# Fitting a nanobody to a helical face: worked problems on a mycobacterial DUF1330 protein

The target is a DUF1330 domain-containing protein from Mycobacteriaceae, and the binder is a nanobody, a single antibody domain that reaches its target mainly through three loops, CDR1, CDR2 and CDR3. Every structure here is modelled, and every verdict on binding comes from a predicted interface score, not from a laboratory measurement.

Target sequence: MTELPDISGALNDFPADAPVQMVNLLKFKEPDGLDSYLQYGAGVAPLLERAGAKVRYGGSMPAVLLGEEAKPWWDVILIVEYPTPAAFLEMVTSEEYAAVHVHRAAALERGELIATSNWPLTA

Starting design of the binder: QVQLVESGGGLVQAGGSLRLSCAASGSLSSTYTAGWYRQAPGKQRELVAAIIFTGITFYADSVKGRFTLSRDNAKNTVYLQMNSLKPEDTAVYYCNVIDKGRYWGQGTQVTVSS

The two are predicted to dock like this:
């Protein structure tokens, strides 16, 4: 919830001039969490566009086919790519983002935001 | 200043299909969220399906696999294809758009007879 101030330290090891892919794992509160998340989504969409961010993947209905857990704890995965770590940090620390983030907080029973860097796989 | 007009509701037998349309007029950004809610008599309005600006869709558990949401951005129109309809799907269906505010249509009645 108040994880934003801790984010910049975690991103120090990421290349400053390369994209970062943010993995969102989301579990929505019942019964209205998804509705709140849609409100957040509509509000954050122009901020994502301004930051140059791209949603690369969205998935739902996860099932464990191989693994140690019987089922995933999360309902939805979203992978959002930012052009640089700085673009992400500028967005999430802005006053505009703070105004819409309340809807994300209201939506989630549990959420994880995990930064990754591209793993270059050759053909 | 967005106005929404739903159409496609009606009476259908259980197991049948209907396609709801929602045409938006006015100015919409490229990043709007759209969807369908429904309200049965004596119940609270509930989310049925929604689509965000990336095309990612969300569905209520009660309609997954039976309903399909799609959007035609060139026409500013959102569709809900409803297959394998059940009497419990009977409700007024409302189109909803979120784009610098939340906008609602007037509703269209769907009645599924057993």
């Amino acid at each position: 919830m108040t994880e934003l101030p801790d984010i910049s330290g975690a991103l120090n090891d990421f290349p400053a001039d390369a994209p970062v892919q943010m993995v969102n794992l989301l579990k929505f509160k019942e019964p209205d969490g998804l509705d709140s998340y849609l409100q957040y989504g509509a509000g954050v969409a122009p901020l994502l566009e301004r930051a140059g961010a791209k949603v690369r993947y969205g998935g739902s209905m996860p099932a464990v086919l191989l693994g140690e857990e019987a089922k995933p704890w999360w309902d939805v995965i979203l992978i959002v790519e930012y052009p640089t770590p700085a673009a992400f940090l500028e967005m999430v620390t802005s006053e505009e983002y703070a105004a819409v983030h309340v809807h994300r907080a209201a939506a989630l029973e549990r959420g994880e935001l995990i930064a990754t860097s591209n793993w270059p796989l050759t053909a | 200043q967005v106005q929404l007009v739903e159409s496609g509701g009606g009476l259908v037998q259980a197991g049948g299909s209907l396609r709801l349309s929602c045409a938006a007029s006015g100015s919409l950004s490229s990043t709007y969220t759209a969807g369908w809610y429904r309200q049965a008599p004596g119940k609270q309005r509930e989310l049925v399906a929604a689509i965000i600006f990336t095309g990612i869709t969300f569905y209520a558990d009660s309609v997954k696999g039976r309903f399909t949401l799609s959007r035609d951005n060139a026409k500013n129109t959102v569709y809900l294809q409803m297959n394998s309809l059940k009497p419990e799907d009977t409700a007024v269906y409302y189109c909803n758009v979120i784009d610098k505010g939340r906008y609602w249509g007037q509703g269209t009645q769907v009645t599924v007879s057993s």

Residues are numbered sequentially along each chain, not by an antibody scheme.

The starting design sits mostly against target helices, with target Leu38 near the centre. Binder Thr33 (CDR1), Ala50 and Phe58 (CDR2), Leu47 (framework) and Ile98 (CDR3) all touch Leu38. To one side, Thr31 and Phe53 meet target Ala45; to another, Thr54 and Ile56 reach the strand residues Val55 and Gly58. Two polar contacts involve target Asp35: a hydrogen bond with binder Tyr37 and a salt bridge with binder Arg102.

Each variant below is built on the running best, which is the starting design until a variant is predicted to beat it. Try to answer each question before reading on.

## The loops facing Leu38

Thr33, in CDR1, rests against target Leu38. The mutation Thr33Val replaces its hydroxyl with a methyl group at nearly the same size. Does Thr33Val compromise binding relative to the running best?

Prediction: No, it is expected to match it, and the running best stays as it is. Val33 keeps the contact with Leu38 and adds one with target Ala42. A likely reading is that the exchange is too small to matter much: either side chain fits this mostly nonpolar spot.

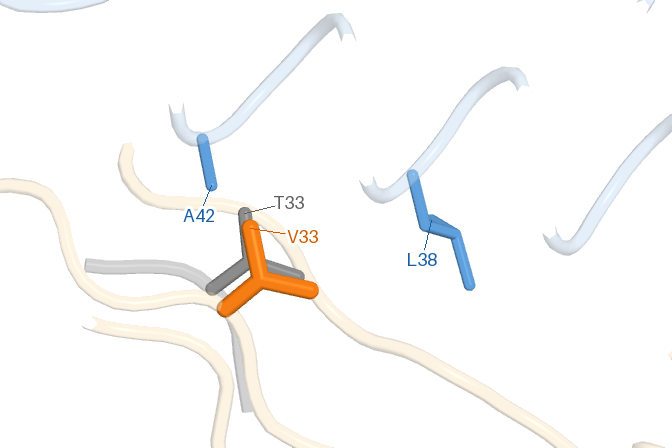
Thr33Val beside target Leu38 and Ala42, with the old side chain in gray, the new one in orange and the target's residues in blue. The close-ups each come from a single predicted structure, whose polar contacts are dashed; the text counts only contacts that most of the models share.

Lys100, in CDR3, has no lasting contact with the target. The mutation Lys100Pro swaps a long, charged side chain for a compact, rigid one. Is the Lys100Pro variant worth synthesizing if the goal is tighter binding?

Prediction: Probably not; binding looks unchanged, and the running best stands. The backbone of Pro100 now hydrogen-bonds to target Gln39, and Arg102 gains a hydrogen bond to the same residue. Those additions bring no predicted gain, and the contacts don't say why.

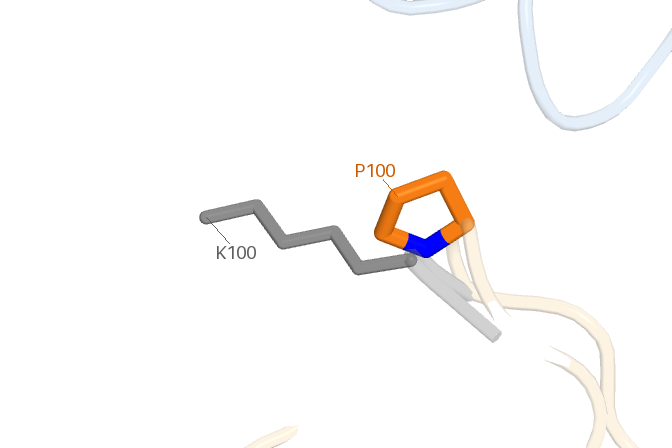
Lys100Pro in CDR3, with no target residue close enough to be drawn.

Three mutations come together: Ile52Val and Phe58Trp in CDR2, and Arg102Ile in CDR3. Ile52 has only a glancing contact with target Leu38. Phe58 lies against target Leu34, Leu38 and Val76, and Arg102 forms the salt bridge with target Asp35. If we swap in this variant, does the binder hold onto the target any differently?

Prediction: Yes, it is expected to lose hold, by a wide margin, so the running best is kept. None of the three new side chains can be placed reliably against the target. Losing the positive charge opposite Asp35 is a plausible cause, but the mutations cannot be separated here.

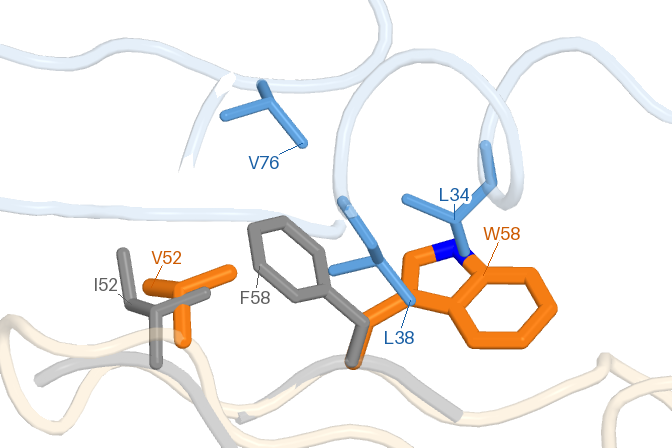
Phe58Trp and Ile52Val, laid onto the earlier design's pose, near target Leu34, Leu38 and Val76.

Phe58 now changes alone. In the running best its ring touches target Leu34, Leu38 and Val76; the mutation Phe58Ile puts a smaller, branched side chain there. Would Phe58Ile leave the binder binding the target any differently from the running best?

Prediction: Yes, more weakly, and plainly so; the running best remains. Ile58 keeps only the contact with Leu34. The probable reason is size: isoleucine is nonpolar too, but covers less of the surface than the phenylalanine ring.

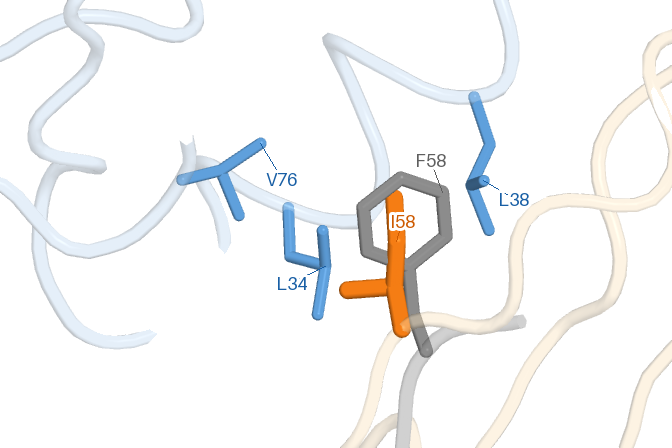
Phe58Ile beside target Leu34, Leu38 and Val76.

The next variant combines Thr33Val, Phe58His and Lys100Pro. As before, Thr33 touches target Leu38, Phe58 touches Leu34, Leu38 and Val76, and Lys100 touches nothing lastingly. Any binding penalty from making the three mutations together?

Prediction: None; a plain bonus is expected, and this variant becomes the running best. Val33 meets target Leu38 and Ala42, the backbone of Pro100 hydrogen-bonds to Gln39, and His58 keeps only Leu34. Nearby, Ile52 gains a firmer contact with Leu38, while Phe53 gives up Ala45 for Gly41 and Val55. Thr54 loses Val55. Since Thr33Val and Lys100Pro were each neutral alone, the gain may come from His58 or from the combination; His58 was not tested by itself.

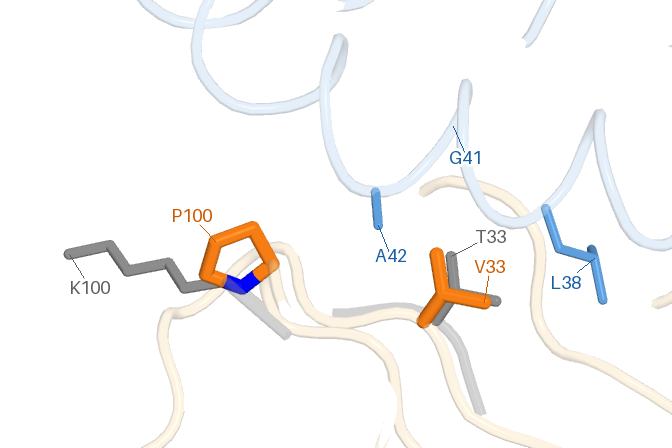
Thr33Val and Lys100Pro beside target Leu38, Gly41 and Ala42.

## The Asp35 corner and its neighbours

In the new running best, the side chain of Arg102 both hydrogen-bonds to the backbone of target Asp35 and forms a salt bridge with that residue. The mutation Arg102Phe replaces it with an uncharged aromatic ring. Compared with the running best, does the Arg102Phe version show improved binding to the target?

Prediction: No, binding is expected to decline sharply, and the running best is unchanged. Phe102 has no dependable placement at the interface. The likely reason is charge: phenylalanine cannot form a salt bridge with the acidic Asp35.

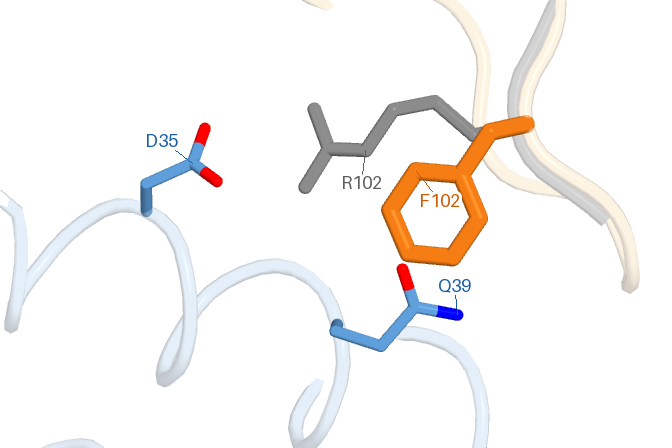
Arg102Phe, laid onto the earlier design's pose, near target Asp35 and Gln39.

Val33, in CDR1, touches target Leu38 and Ala42. The mutation Val33Trp keeps the position largely nonpolar but makes the side chain far larger. Does Val33Trp compromise binding relative to the running best?

Prediction: Yes, it is expected to compromise it badly, so the running best carries on. The model finds no trustworthy position for Trp33 on the target. Bulk is the probable problem, since the much smaller threonine and valine served about equally well here in the starting design.

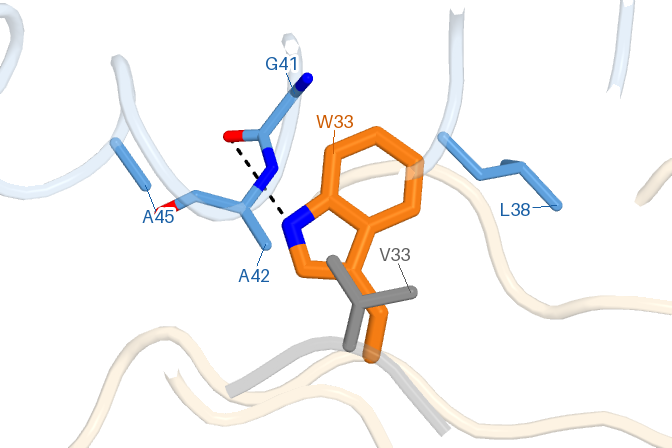
Val33Trp near target Leu38, Gly41, Ala42 and Ala45.

This variant joins Thr31Asn in CDR1 with Ala50Gly and Phe53Arg in CDR2. Thr31 touches target Ala45, Ala50 touches Leu38, and Phe53 sits among Tyr37, Gly41, Val44, Leu48 and Val55. Is it worth synthesizing if the goal is tighter binding?

Prediction: No, it probably binds far worse, and the running best holds. None of the three replacements settles into a reliable contact. Placing a charged arginine where Phe53 met mostly nonpolar neighbours is a reasonable suspect, though the other two mutations may share the blame.

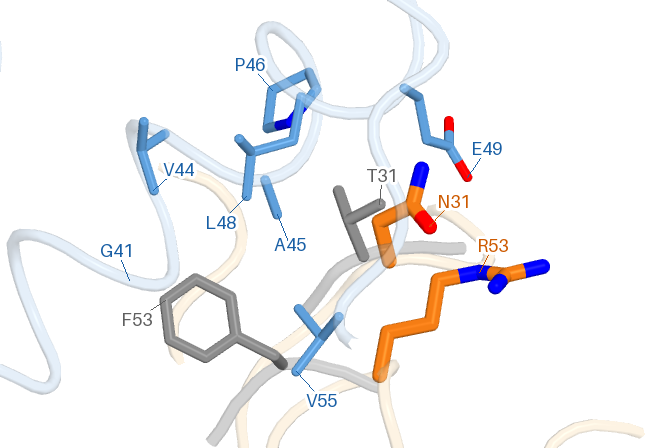
Phe53Arg and Thr31Asn, laid onto the earlier design's pose, near target Gly41, Val44, Ala45, Pro46, Leu48, Glu49 and Val55.

Here Ala50Leu and Ile52Met in CDR2 are paired with Pro100Leu in CDR3. Ala50 touches target Leu38, Ile52 touches Tyr37 and Leu38, and the backbone of Pro100 hydrogen-bonds to Gln39. If we swap in this variant, does the binder hold onto the target any differently?

Prediction: Yes, it is expected to lose much of its hold; the running best is retained. All three new residues lack a confident position. Leucine is much bulkier than alanine, so crowding at position 50 could contribute, but nothing here isolates it.

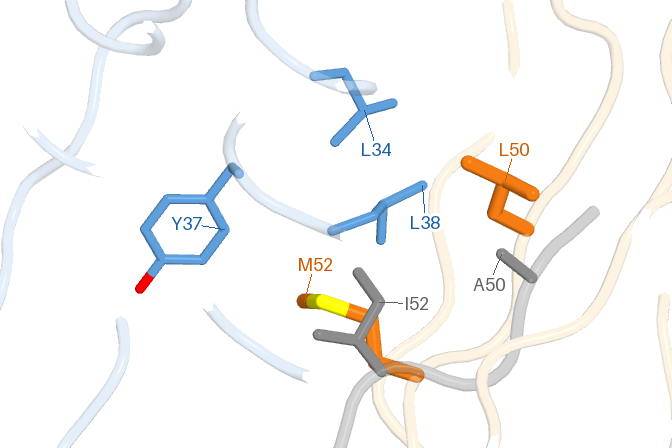
Ile52Met and Ala50Leu near target Leu34, Tyr37 and Leu38.

Three mutations arrive together: Val33Thr in CDR1, and Ile98Leu and Arg102Pro in CDR3. Val33 touches target Leu38 and Ala42, Ile98 touches Leu38, Gln39 and Ala42, and Arg102 holds Asp35 by its hydrogen bond and salt bridge. Would this variant leave the binder binding the target any differently from the running best?

Prediction: Yes, much more weakly, and the running best stays put. The model is unsure where any of the three new side chains belongs. Proline has no charge to offer Asp35, which may explain much of the loss, but the effects of Thr33 and Leu98 remain mixed in.

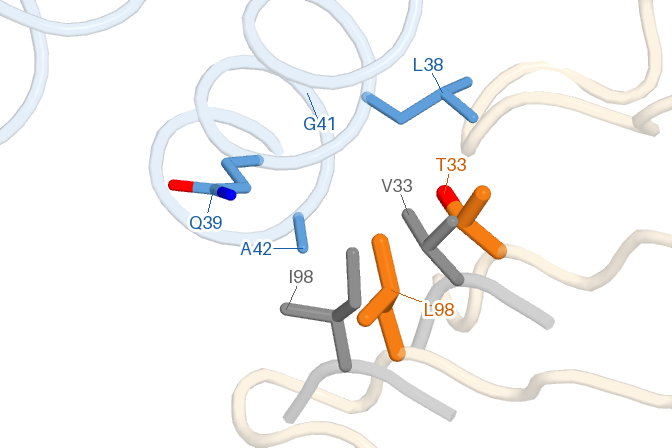
Ile98Leu and Val33Thr near target Leu38, Gln39, Gly41 and Ala42.

Arg102 is again changed alone, this time by the mutation Arg102Leu. The arginine's hydrogen bond and salt bridge with target Asp35 are at stake; leucine is nonpolar and has no ring. Any binding penalty from Arg102Leu?

Prediction: Yes, a large penalty is expected, and the running best is kept. Leu102 finds no secure place against the target. As with Phe102, the missing positive charge is the simplest explanation, since neither replacement can pair with Asp35.

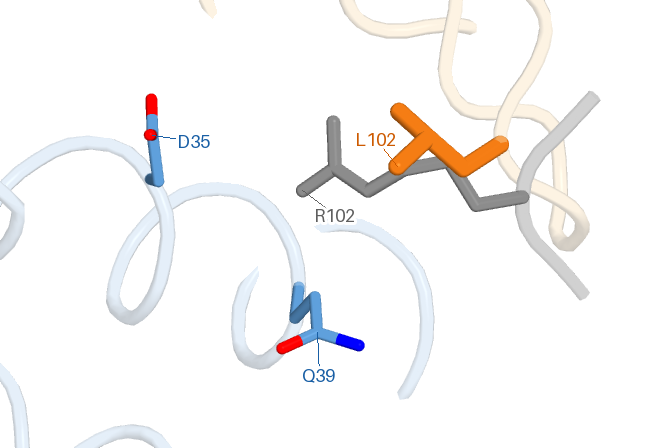
Arg102Leu near target Asp35 and Gln39.

## The outer edge of CDR1 and CDR2

This variant combines Ser30Lys in CDR1, Phe53Leu in CDR2 and Ile98Tyr in CDR3. Ser30 only grazes target Glu49. Phe53 touches Tyr37, Gly41, Val44, Leu48 and Val55, and Ile98 touches Leu38, Gln39 and Ala42. Compared with the running best, does this version show improved binding to the target?

Prediction: No, binding is expected to decline sharply; the running best does not change. Lys30 does form a salt bridge with Glu49, and Tyr98 keeps all three of Ile98's contacts. But Leu53 retains only Val55, and the backbone hydrogen bond from Pro100 to Gln39 disappears. Leucine's smaller reach may account for part of the loss, and the new salt bridge evidently does not make up for the whole.

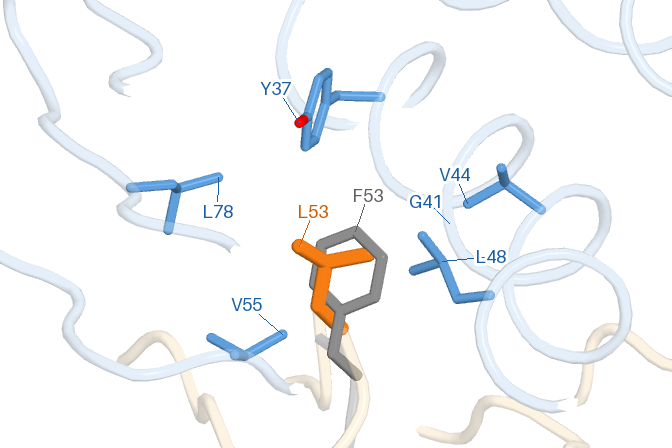
Phe53Leu near target Tyr37, Gly41, Val44, Leu48, Val55 and Leu78.

Thr31, in CDR1, lies against target Ala45. The mutation Thr31Ile substitutes a somewhat larger side chain without the hydroxyl. Does Thr31Ile compromise binding relative to the running best?

Prediction: Yes, severely, by the model's estimate, and the running best survives. Ile31 has no reliable placement. Its extra bulk or lost polarity may be unwelcome, but the single contact with Ala45 hardly explains so large a drop.

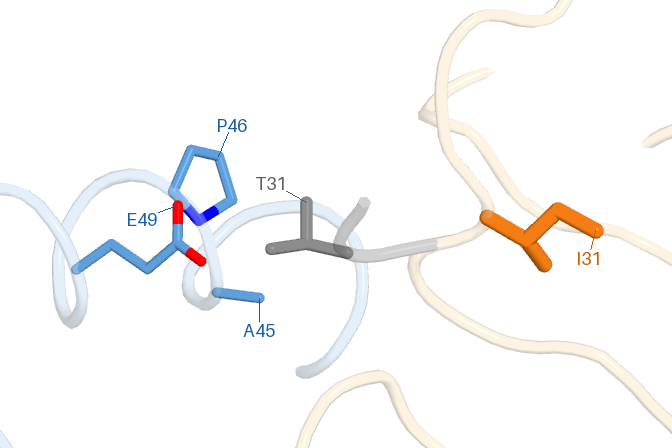
Thr31Ile, laid onto the earlier design's pose, near target Ala45, Pro46 and Glu49.

The mutations are Ile56Met in CDR2, with Pro100Gly and Arg102Gly in CDR3. Ile56 touches target Val55, the backbone of Pro100 hydrogen-bonds to Gln39, and Arg102 engages Asp35. Is this variant worth synthesizing if the goal is tighter binding?

Prediction: No, it probably binds far worse, so the running best continues. No new residue is confidently positioned. Glycine at 102 removes the charge facing Asp35, a likely contributor, while the shares of Met56 and Gly100 stay unknown.

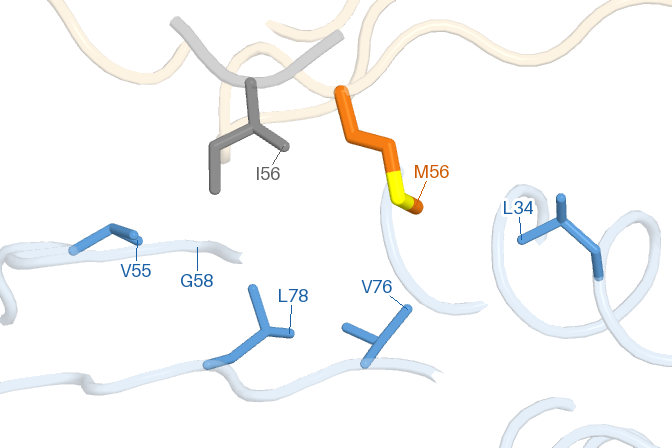
Ile56Met near target Leu34, Val55, Gly58, Val76 and Leu78.

Now Thr31Asp in CDR1 is combined with Ile56Tyr and His58Asn in CDR2. Thr31 touches target Ala45, Ile56 touches Val55, and His58 touches Leu34. If we swap in this variant, does the binder hold onto the target any differently?

Prediction: Yes, it is expected to lose hold heavily, and the running best remains in place. None of the new side chains has a settled contact. Asp31 brings a negative charge near target Glu49, so repulsion is possible, but three simultaneous changes prevent a firm assignment.

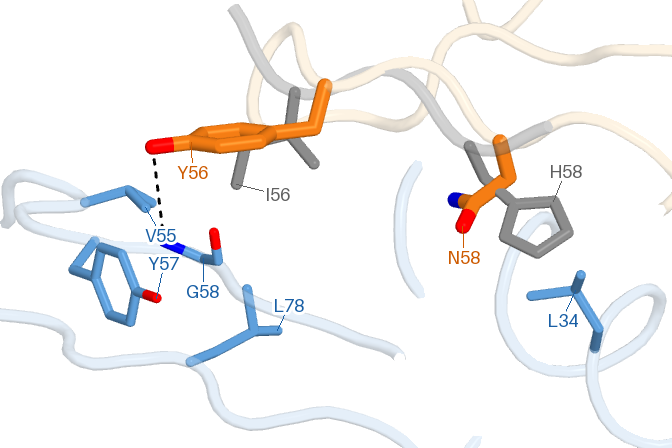
Ile56Tyr and His58Asn near target Leu34, Val55, Tyr57, Gly58 and Leu78.

This variant carries Val33Leu in CDR1 with Phe53Tyr and Ile56Pro in CDR2. Val33 touches target Leu38 and Ala42; Phe53 touches Tyr37, Gly41, Val44, Leu48 and Val55; Ile56 touches Val55. Would it leave the binder binding the target any differently from the running best?

Prediction: Yes, far more weakly, and the running best is untouched. All three replacements lack a dependable pose. Tyrosine adds a polar hydroxyl where Phe53 met mainly nonpolar groups, which may hurt, but Leu33 and Pro56 could matter as much.

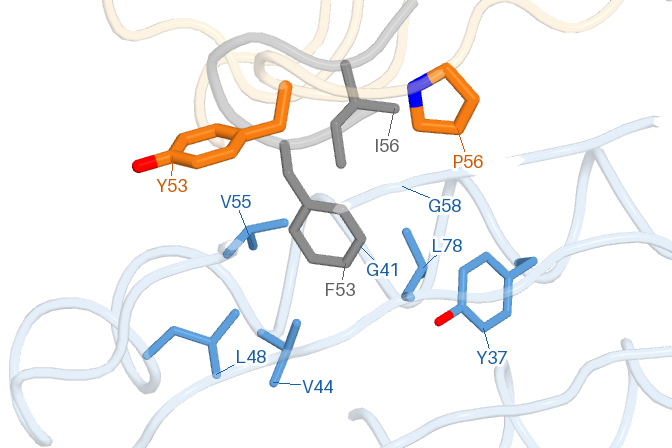
Phe53Tyr and Ile56Pro near target Tyr37, Gly41, Val44, Leu48, Val55, Gly58 and Leu78.

Ile52, in CDR2, touches target Tyr37 and Leu38. The mutation Ile52Leu keeps the same atoms but moves the branch in the side chain. Any binding penalty from Ile52Leu?

Prediction: Yes, a plain penalty is expected, though not a drastic one; the running best stays. Leu52 still touches both residues, and Tyr37, Thr54 and Ile56 of the binder gain contacts with target Asp35, Val55 and Gly58 respectively. Phe53 loses Val55. The altered shape may disturb its neighbour, but the contacts alone do not settle the matter.

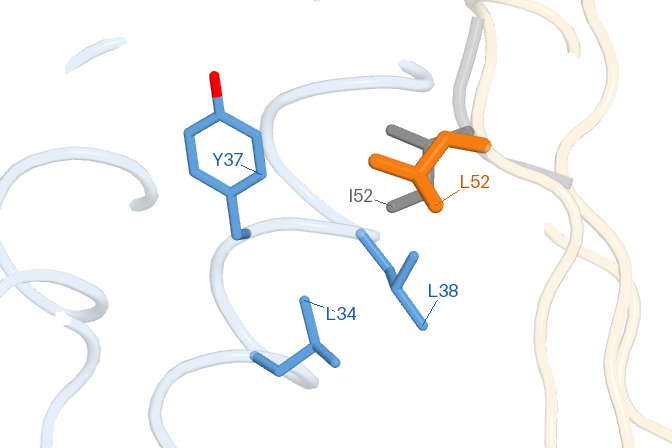
Ile52Leu near target Leu34, Tyr37 and Leu38.

Gly55, in CDR2, has no lasting contact with the target. The mutation Gly55Asp gives it a small, negatively charged side chain. Compared with the running best, does the Gly55Asp version show improved binding to the target?

Prediction: Yes, binding is expected to improve plainly, and this variant becomes the running best. Asp55 itself still makes no lasting contact, while nearby Ile52 adds target Gly41 to its neighbours. The benefit may be indirect, through the loop, but the contacts don't explain it fully.

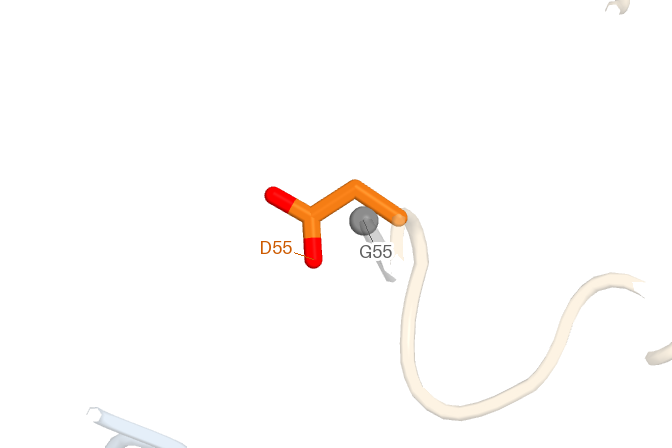
Gly55Asp in CDR2, with no target residue close enough to be drawn.

## The overall best design

The overall best is this last variant, which carries Thr33Val, Gly55Asp, Phe58His and Lys100Pro relative to the start. It is predicted to bind far better than the starting design, and its modelled interface is confident.

Final design of the binder: QVQLVESGGGLVQAGGSLRLSCAASGSLSSTYVAGWYRQAPGKQRELVAAIIFTDITHYADSVKGRFTLSRDNAKNTVYLQMNSLKPEDTAVYYCNVIDPGRYWGQGTQVTVSS

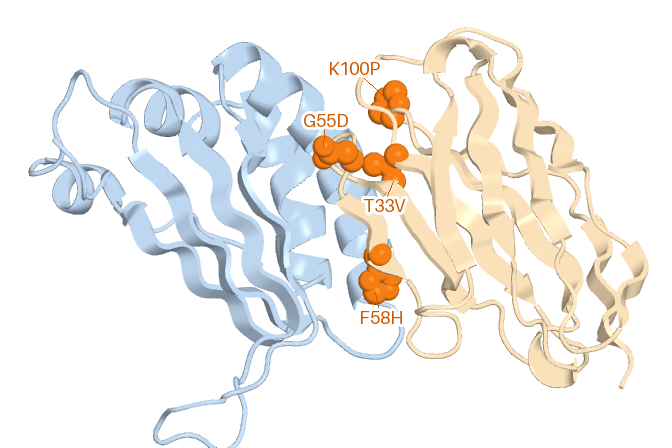
The whole final complex, with the target in pale blue, the binder in pale orange and the side chains that differ from the start as orange spheres.

## What this target wants from a binder

The predictions favor a positively charged arginine at binder position 102, facing target Asp35. Phenylalanine and leucine each fail badly there alone, and every variant that lost this arginine is predicted to be far worse.

Around target Leu38 and Ala42, they favor a small side chain at position 33. Threonine and valine rank alike in the starting design, whereas tryptophan alone is strongly disfavored. Isoleucine suits position 52 better than leucine. Keeping Ala50 and Ile98 is prudent, though their replacements were tried only in company.

Toward target Ala45 and Val55, threonine is favored at 31, where isoleucine alone is costly. Phe53 has the broadest set of contacts, and arginine, leucine and tyrosine there all appear in losing variants, but never alone. The same doubt covers changes to Ile56.

At position 58, beside target Leu34, phenylalanine beats isoleucine in the starting design, and histidine belongs to a successful combination without having been proved on its own. Proline at 100 is neutral alone and is also part of that combination. Aspartate at 55 helps by itself, a reminder that a residue with no direct contact can still matter.

The predictions therefore advise against removing the charge opposite Asp35, forcing bulk into position 33, or counting on one new salt bridge, such as Lys30 with target Glu49, to rescue losses elsewhere.